# Side-chain swaps in a minibinder against an AsnC family protein

The target was an AsnC family protein from Pseudomonadota, a member of a group of bacterial transcriptional regulators.

Target sequence: MRALEESGAIKGYRAQLDPAALSLEFSAIVFVTLREGDRSAVEAFETAVAEVPNVIQAQRLFGDPDYILHVVVRDLAAFQRIYDARLSSLPGVQRLTSTLVMKSVVEDRTLPL

The site combined an exposed strand, around target Gln94 to Leu100, with a neighbouring helical face bearing Leu76, Phe79, Gln80, Tyr83 and Asp84. The 69-residue starting binder paired its second strand with the target strand and laid its second helix against that face.

Starting binder: HRVVVSATFSGGNEDFEDMMEDFFERLRRAFEDGNDDVQLVFTFDNDVGEEDKRRFWRLLEDFYDEYFQ

Predicted complex (target, then binder):
Amino acid sequence: MRALEESGAIKGYRAQLDPAALSLEFSAIVFVTLREGDRSAVEAFETAVAEVPNVIQAQRLFGDPDYILHVVVRDLAAFQRIYDARLSSLPGVQRLTSTLVMKSVVEDRTLPL
Amino acid sequence: HRVVVSATFSGGNEDFEDMMEDFFERLRRAFEDGNDDVQLVFTFDNDVGEEDKRRFWRLLEDFYDEYFQ
Repeated sequence: MRALEESGAIKGYRAQLDPAALSLEFSAIVFVTLREGDRSAVEAFETAVAEVPNVIQAQRLFGDPDYILHVVVRDLAAFQRIYDARLSSLPGVQRLTSTLVMKSVVEDRTLPL
Repeated sequence: HRVVVSATFSGGNEDFEDMMEDFFERLRRAFEDGNDDVQLVFTFDNDVGEEDKRRFWRLLEDFYDEYFQ
């Protein structure tokens, strides 16, 4: 009965997210073009991209490019590492087009809680 | 509005060095002209060699350190 008291009785744990403490101040948009658009190729790519941890969003597009990825990392060197280690080796990729976010426009001092 | 500096790099790399130098020269010039919004876009086809990409990444890191430090 009292098991929840020590963890459950505390109401309102409130985490204020500090962007610097998260160290995720660098992002890129990556467009992916697959060599083949058949179901097998699509499934292989989607399974693999779901395993890439810094890809916080991946959306399938109609046409070319086939996907848009939102990648968030600590810095440019980290982006290079994940690009070389994970993105370049995703199955079926013909081409990657990257654009880097030069500045974050939304740096709300009041992070969503 | 926005100034877009973009380049597409393909395998066969005979022109890769020249394209890379041109890309970074255009990028630096866009910043020197005082533009408020410069978008950097680069594309690698799957046949671009790893050494060429590594050189690109080094130049990009140098640019970033110089301008955004």

All structures and binding effects were computed, not measured, and may be mistaken. Each trial was compared with the working design, the best binder up to that point, and its swaps were carried forward only where stated.

## 1. V41I and D45E

On the binder's second strand, Val41 grazed target Thr97 to Thr99, and Asp45 formed a salt bridge with target Arg95. Predicted binding was essentially unchanged. Ile41 remained marginal, while Glu45 kept the bridge and added packing on Arg95. Both swaps preserved the local chemistry, probably explaining the tie.

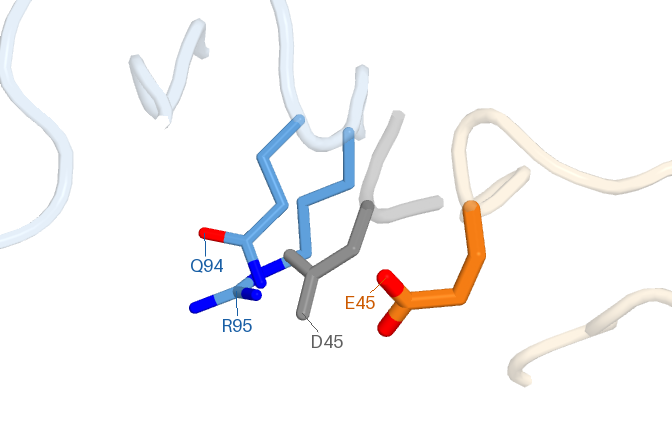
D45E beside target Gln94 and Arg95, with the old side chain gray, the new one orange and target residues blue. In every panel, a dashed line is a polar contact in that particular model; the text counts only contacts that most of the models share.

## 2. K53R

Lys53, on the binder's second helix, made only glancing contact with target Ser88. The variant was predicted to bind better and became the working design. Arg53 packed on target Tyr83 and formed a salt bridge with Asp84, while binder Trp57 gained hydrogen bonds to target Gln80 and Asp84. Arginine's long reach and flat, charged tip likely suited this adjoining ring and acid.

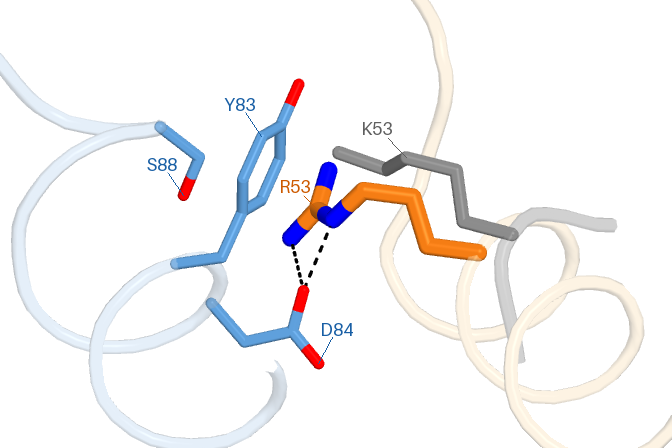
K53R with target Tyr83, Asp84 and Ser88.

## 3. F42R, D45L and Y64H

Binder Phe42 packed on target Ser98 and paired with its backbone, Asp45 bridged to target Arg95, and helical Tyr64 rested on target Phe26 and Leu76. The predicted effect was strongly negative, and no reliable binding geometry emerged. Charge in place of a ring, a lost salt bridge and a smaller, more polar ring could each have contributed.

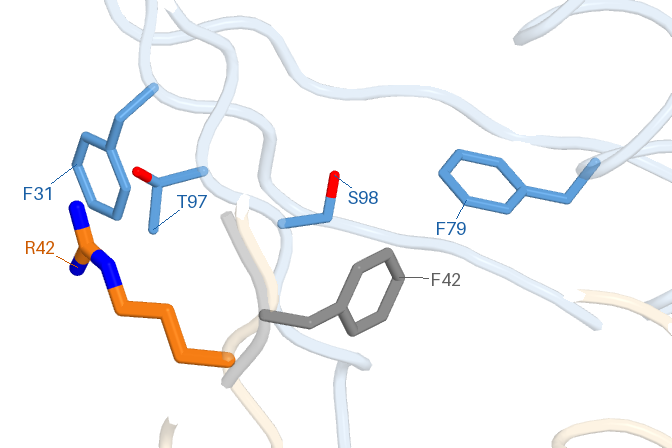
F42R, overlaid on the earlier pose, with target Phe31, Phe79, Thr97 and Ser98.

## 4. Q39S, T43Y and Y64I

Binder Gln39 had started with a hydrogen bond to target Thr99. Thr43 packed on target Arg95 and Thr97, hydrogen bonding to the latter, and Tyr64 covered target Phe26 and Leu76. This variant was predicted to bind far worse and could not be placed confidently. Crowding at position 43 or losing the ring at 64 was plausible, but neither was isolated.

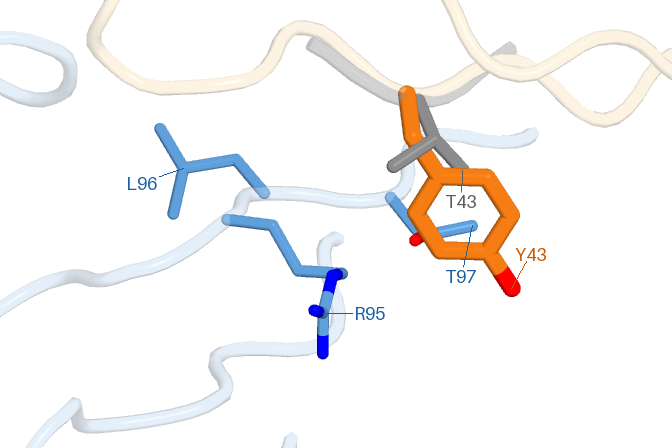
T43Y, overlaid on the earlier pose, with target Arg95, Leu96 and Thr97.

## 5. D33G

Asp33, in the binder's first helix, had no lasting target contact. The predicted effect was neutral. Gly33 also stayed clear, consistent with a position outside the interface.

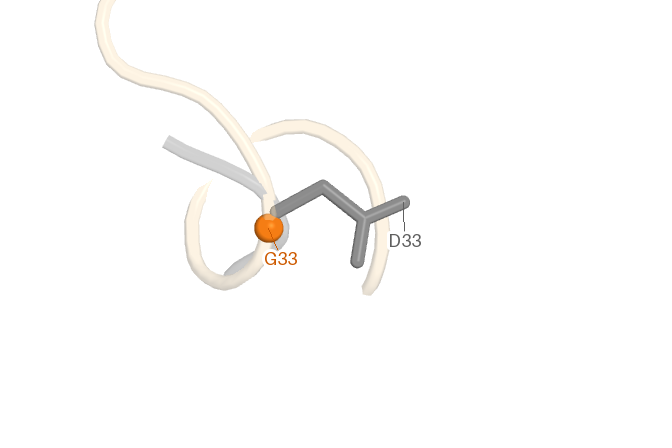
D33G, with no target residue close enough to draw.

## 6. F42M

Binder Phe42 lay against target Ser98 within the paired strands. With methionine there, the design was predicted to bind worse. Met42 kept those contacts and reached target Leu100. Nearby backbone bonds shifted from target Thr99 toward Leu100 and Met102, and binder Trp57 lost its bond to target Gln80. A rigid ring may have seated the strand better than a flexible chain, despite the added contacts.

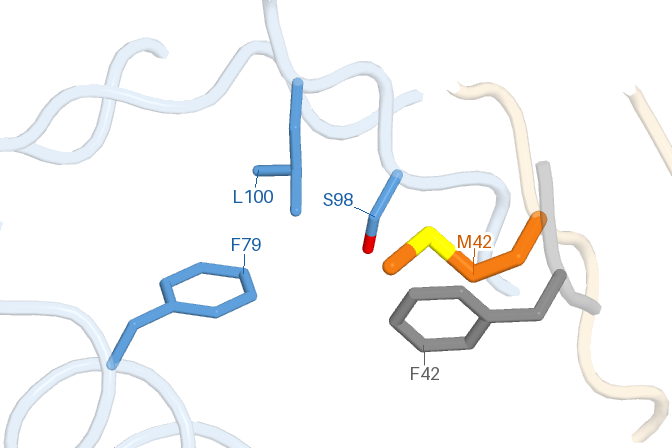
F42M with target Phe79, Ser98 and Leu100.

## 7. F44I, N46E and R53Q

Binder Phe44 packed on target Tyr83 and paired with the Leu96 backbone. Asn46, in the following loop, packed and paired with target Gln94, while Arg53 engaged target Tyr83 and Asp84. The predicted effect was negative, with no dependable model of the complex. Losing both a ring and an arginine around Tyr83 may have mattered, although the swaps could not be separated.

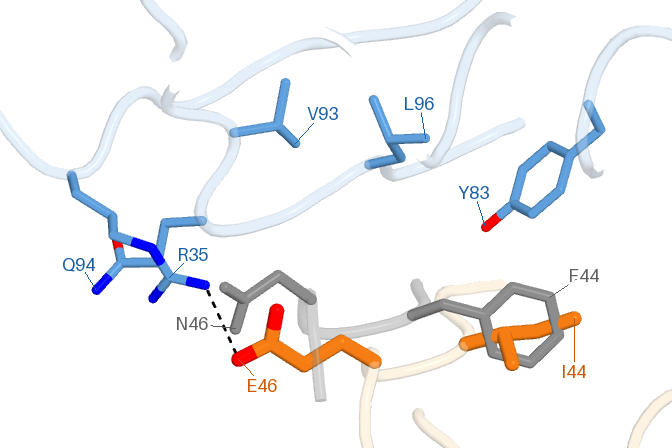
F44I and N46E with target Arg35, Tyr83, Val93, Gln94 and Leu96.

## 8. W57F

Trp57, on the binder's second helix, packed on target Phe79, Gln80 and Tyr83 and hydrogen bonded to Gln80 and Asp84. Predicted binding held about level. Phe57 retained the packing without the hydrogen bonds, suggesting that aromatic coverage was this position's main contribution.

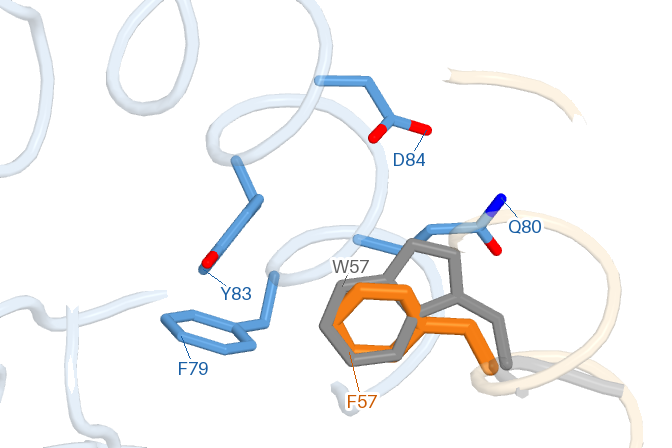
W57F with target Phe79, Gln80, Tyr83 and Asp84.

## 9. N46A

Binder Asn46 packed against target Gln94 and shared a backbone hydrogen bond with it. The alanine variant was predicted to bind better and was carried forward. Ala46 made the same contacts, so they did not explain the gain, but the amide side chain appeared dispensable.

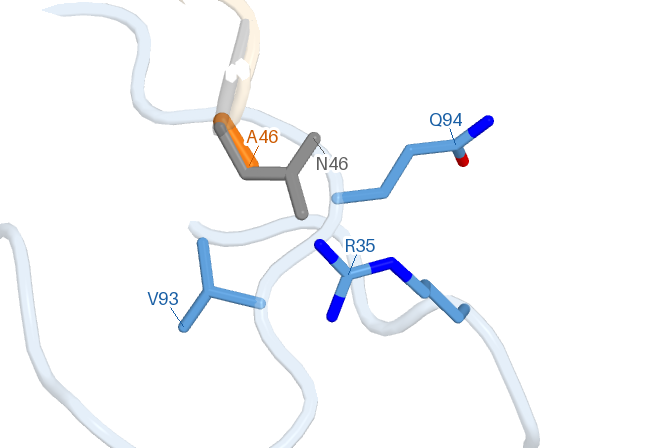
N46A with target Arg35, Val93 and Gln94.

## 10. Q39V, D45E and E61R

By this stage binder Gln39 only brushed target Thr99. Asp45 bridged to target Arg95, and Glu61, on the second helix, packed on target Leu76. The predicted effect was positive, and all three swaps entered the working design.

Val39 packed on target Val101, Glu45 added packing to its salt bridge, and Arg61 hydrogen bonded to target Gln80. Backbone pairing extended to target Leu100 and Met102, replacing a bond to Thr99. Valine's preference for strands and arginine's reach may both have helped. D45E had brought no gain alongside V41I, but no swap here could be credited individually.

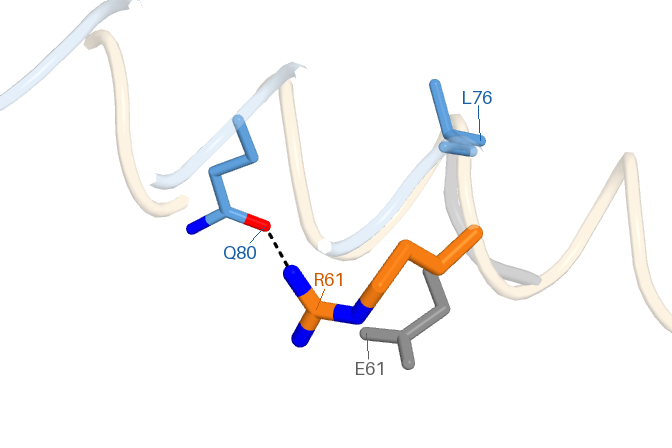
E61R, with the old binder overlaid on the new pose, beside target Leu76 and Gln80.

## 11. F31G and E66M

Phe31, in the binder's first helix, packed on target Met102, while Glu66, in the second, had no steady partner. Little changed in predicted binding. Neither new residue held a target contact, and the binder lost other contacts with target Met102 and Lys103 while gaining some with Thr99 and Asp84. This end of the interface appeared adaptable.

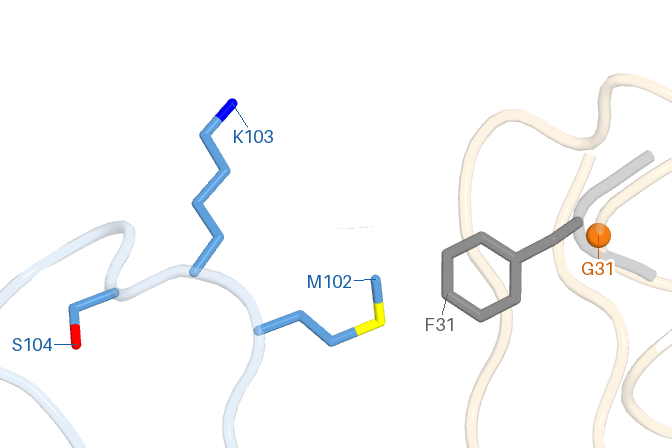
Binder F31G with target Met102, Lys103 and Ser104.

## 12. L40Q and T43D

Binder Leu40 paired with the target Leu100 backbone and packed on Leu100 and Met102. Thr43 sat against target Arg95 and Thr97. Together the swaps were predicted to bind far worse.

Asp43 kept threonine's contacts. Gln40 still touched Leu100, but its backbone bond moved to target Thr99 and it lost Met102, while neighbouring strand contacts also disappeared. A polar amide probably suited this greasy patch poorly, and aspartate tends to destabilize strands, so either could have been responsible.

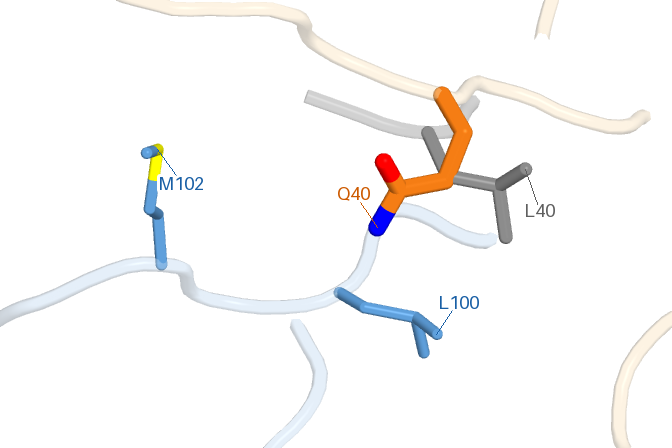
L40Q with target Leu100 and Met102.

## 13. E14P and F42W

Glu14 lay in a binder loop without a stable target contact, and Phe42 packed on target Ser98 and Leu100. The pair was predicted to bind better and was adopted.

Pro14 stayed off the interface. Trp42 kept the existing contacts and reached target Phe79, and binder Arg53 gained a hydrogen bond to target Ser88. Backbone bonding near binder Leu40 retreated from target Leu100 and Met102 to Thr99. The larger ring plausibly filled the space between target strand and helix, though loop stiffening by proline could not be excluded.

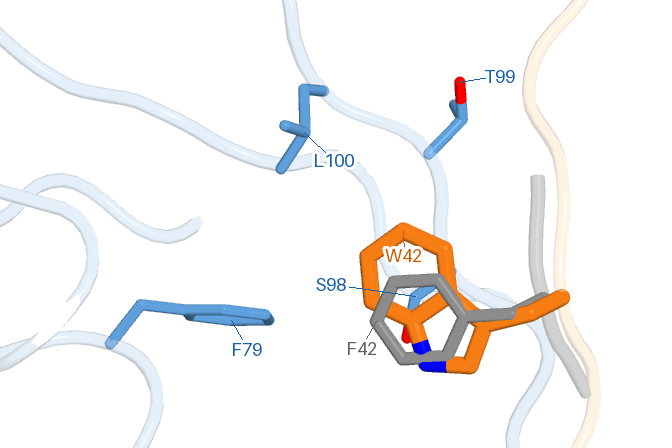
F42W with target Phe79, Ser98, Thr99 and Leu100.

## 14. E66R

Binder Glu66 had no persistent partner on the target. Reversing its charge left predicted binding about the same. Arg66 found no partner either, which likely explained the indifference.

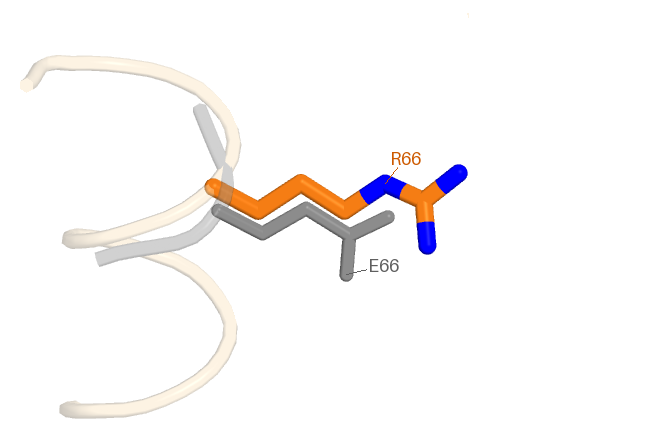
E66R, with no target residue near enough to show.

## 15. E50F and E51A

On the binder's second helix, Glu50 packed against the like-charged target Asp84, while Glu51 made no regular contact. The predicted effect was negligible. Phe50 kept the packing without the charge and Ala51 stayed clear, but binder Arg61 lost contact with target Ala77 and Gln80. Any relief of repulsion may have been small or offset.

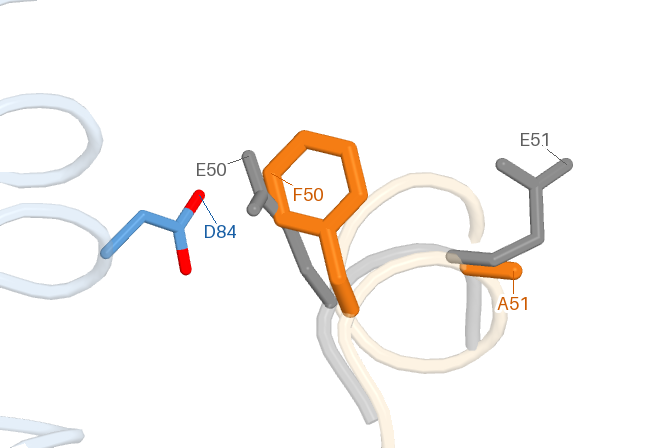
E50F and E51A with target Asp84.

## 16. T43H

Binder Thr43 packed on target Arg95 and Thr97 and hydrogen bonded to Thr97. The histidine variant was predicted to bind worse. His43 retained these contacts and binder Phe68 gained one with target Met102, so contacts did not account for the loss. Threonine's compact, branched shape may have supported the strand better, consistent with the poor predictions for variants carrying tyrosine or aspartate here.

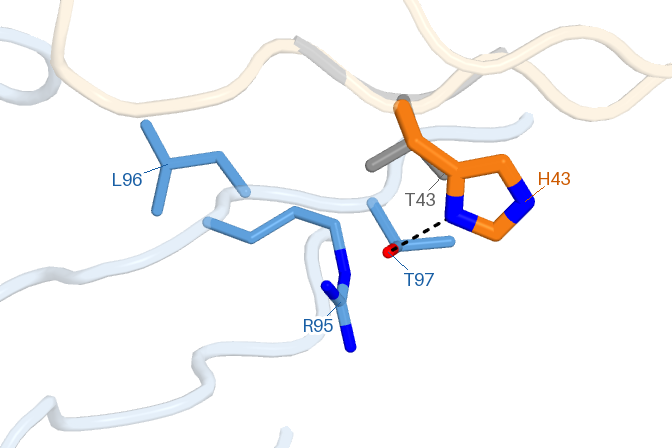
T43H with target Arg95, Leu96 and Thr97.

## 17. L40K, W42F and L60V

Binder Leu40 made a backbone hydrogen bond to target Thr99, Trp42 packed on target Phe79, Ser98 and Leu100, and helical Leu60 touched target Leu76. The predicted effect was sharply negative, leaving no trustworthy pose. Phenylalanine had served at position 42 earlier, which pointed tentatively to the charge at 40, the shorter side chain at 60, or the combined loss of hydrophobic bulk.

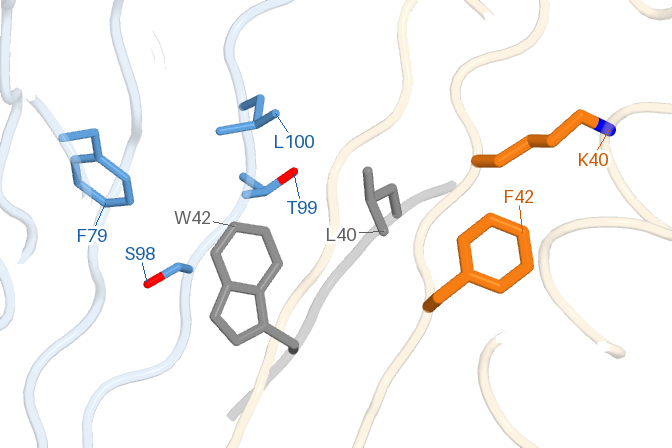
W42F and L40K, overlaid on the earlier pose, with target Phe79, Ser98, Thr99 and Leu100.

## The final design and what the target favors

The best design came from trial 13 and carried E14P, Q39V, F42W, D45E, N46A, K53R and E61R. It was predicted to bind far better than the start, with a confidently modelled interface.

Final binder: HRVVVSATFSGGNPDFEDMMEDFFERLRRAFEDGNDDVVLVWTFEADVGEEDRRRFWRLLRDFYDEYFQ

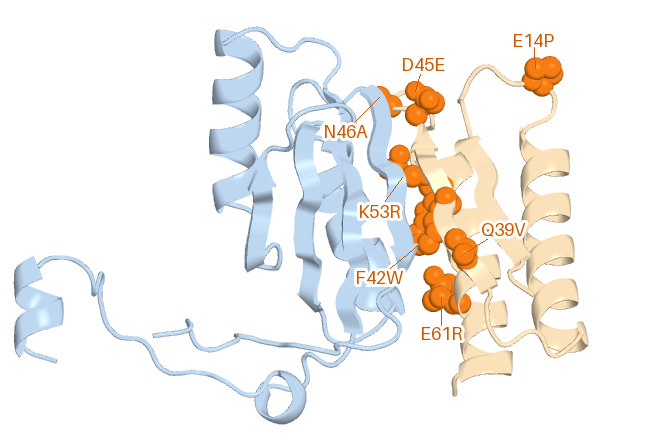
The final complex, with the target pale blue, the binder pale orange and side chains changed from the start as orange spheres.

The predictions favor a binder strand paired along target Gln94 to Thr99, with a large aromatic at binder position 42 reaching target Phe79 and Leu100, threonine at 43 against Thr97, and alanine at 46. Either acid at 45 suited target Arg95. On the binder helix, they favor arginine at 53 against target Tyr83 and Asp84 and an aromatic at 57 over Phe79 and Tyr83.

Binder Leu40, Phe44, Leu60 and Tyr64 appear worth keeping hydrophobic, and Arg61 offered a hydrogen bond to target Gln80, although these positions were changed only in combinations. The predictions disfavor methionine at 42, histidine at 43 and, less certainly, polar or charged residues at 40 and 42. Swaps away from the interface, at 33 and 66, offered no predicted gain.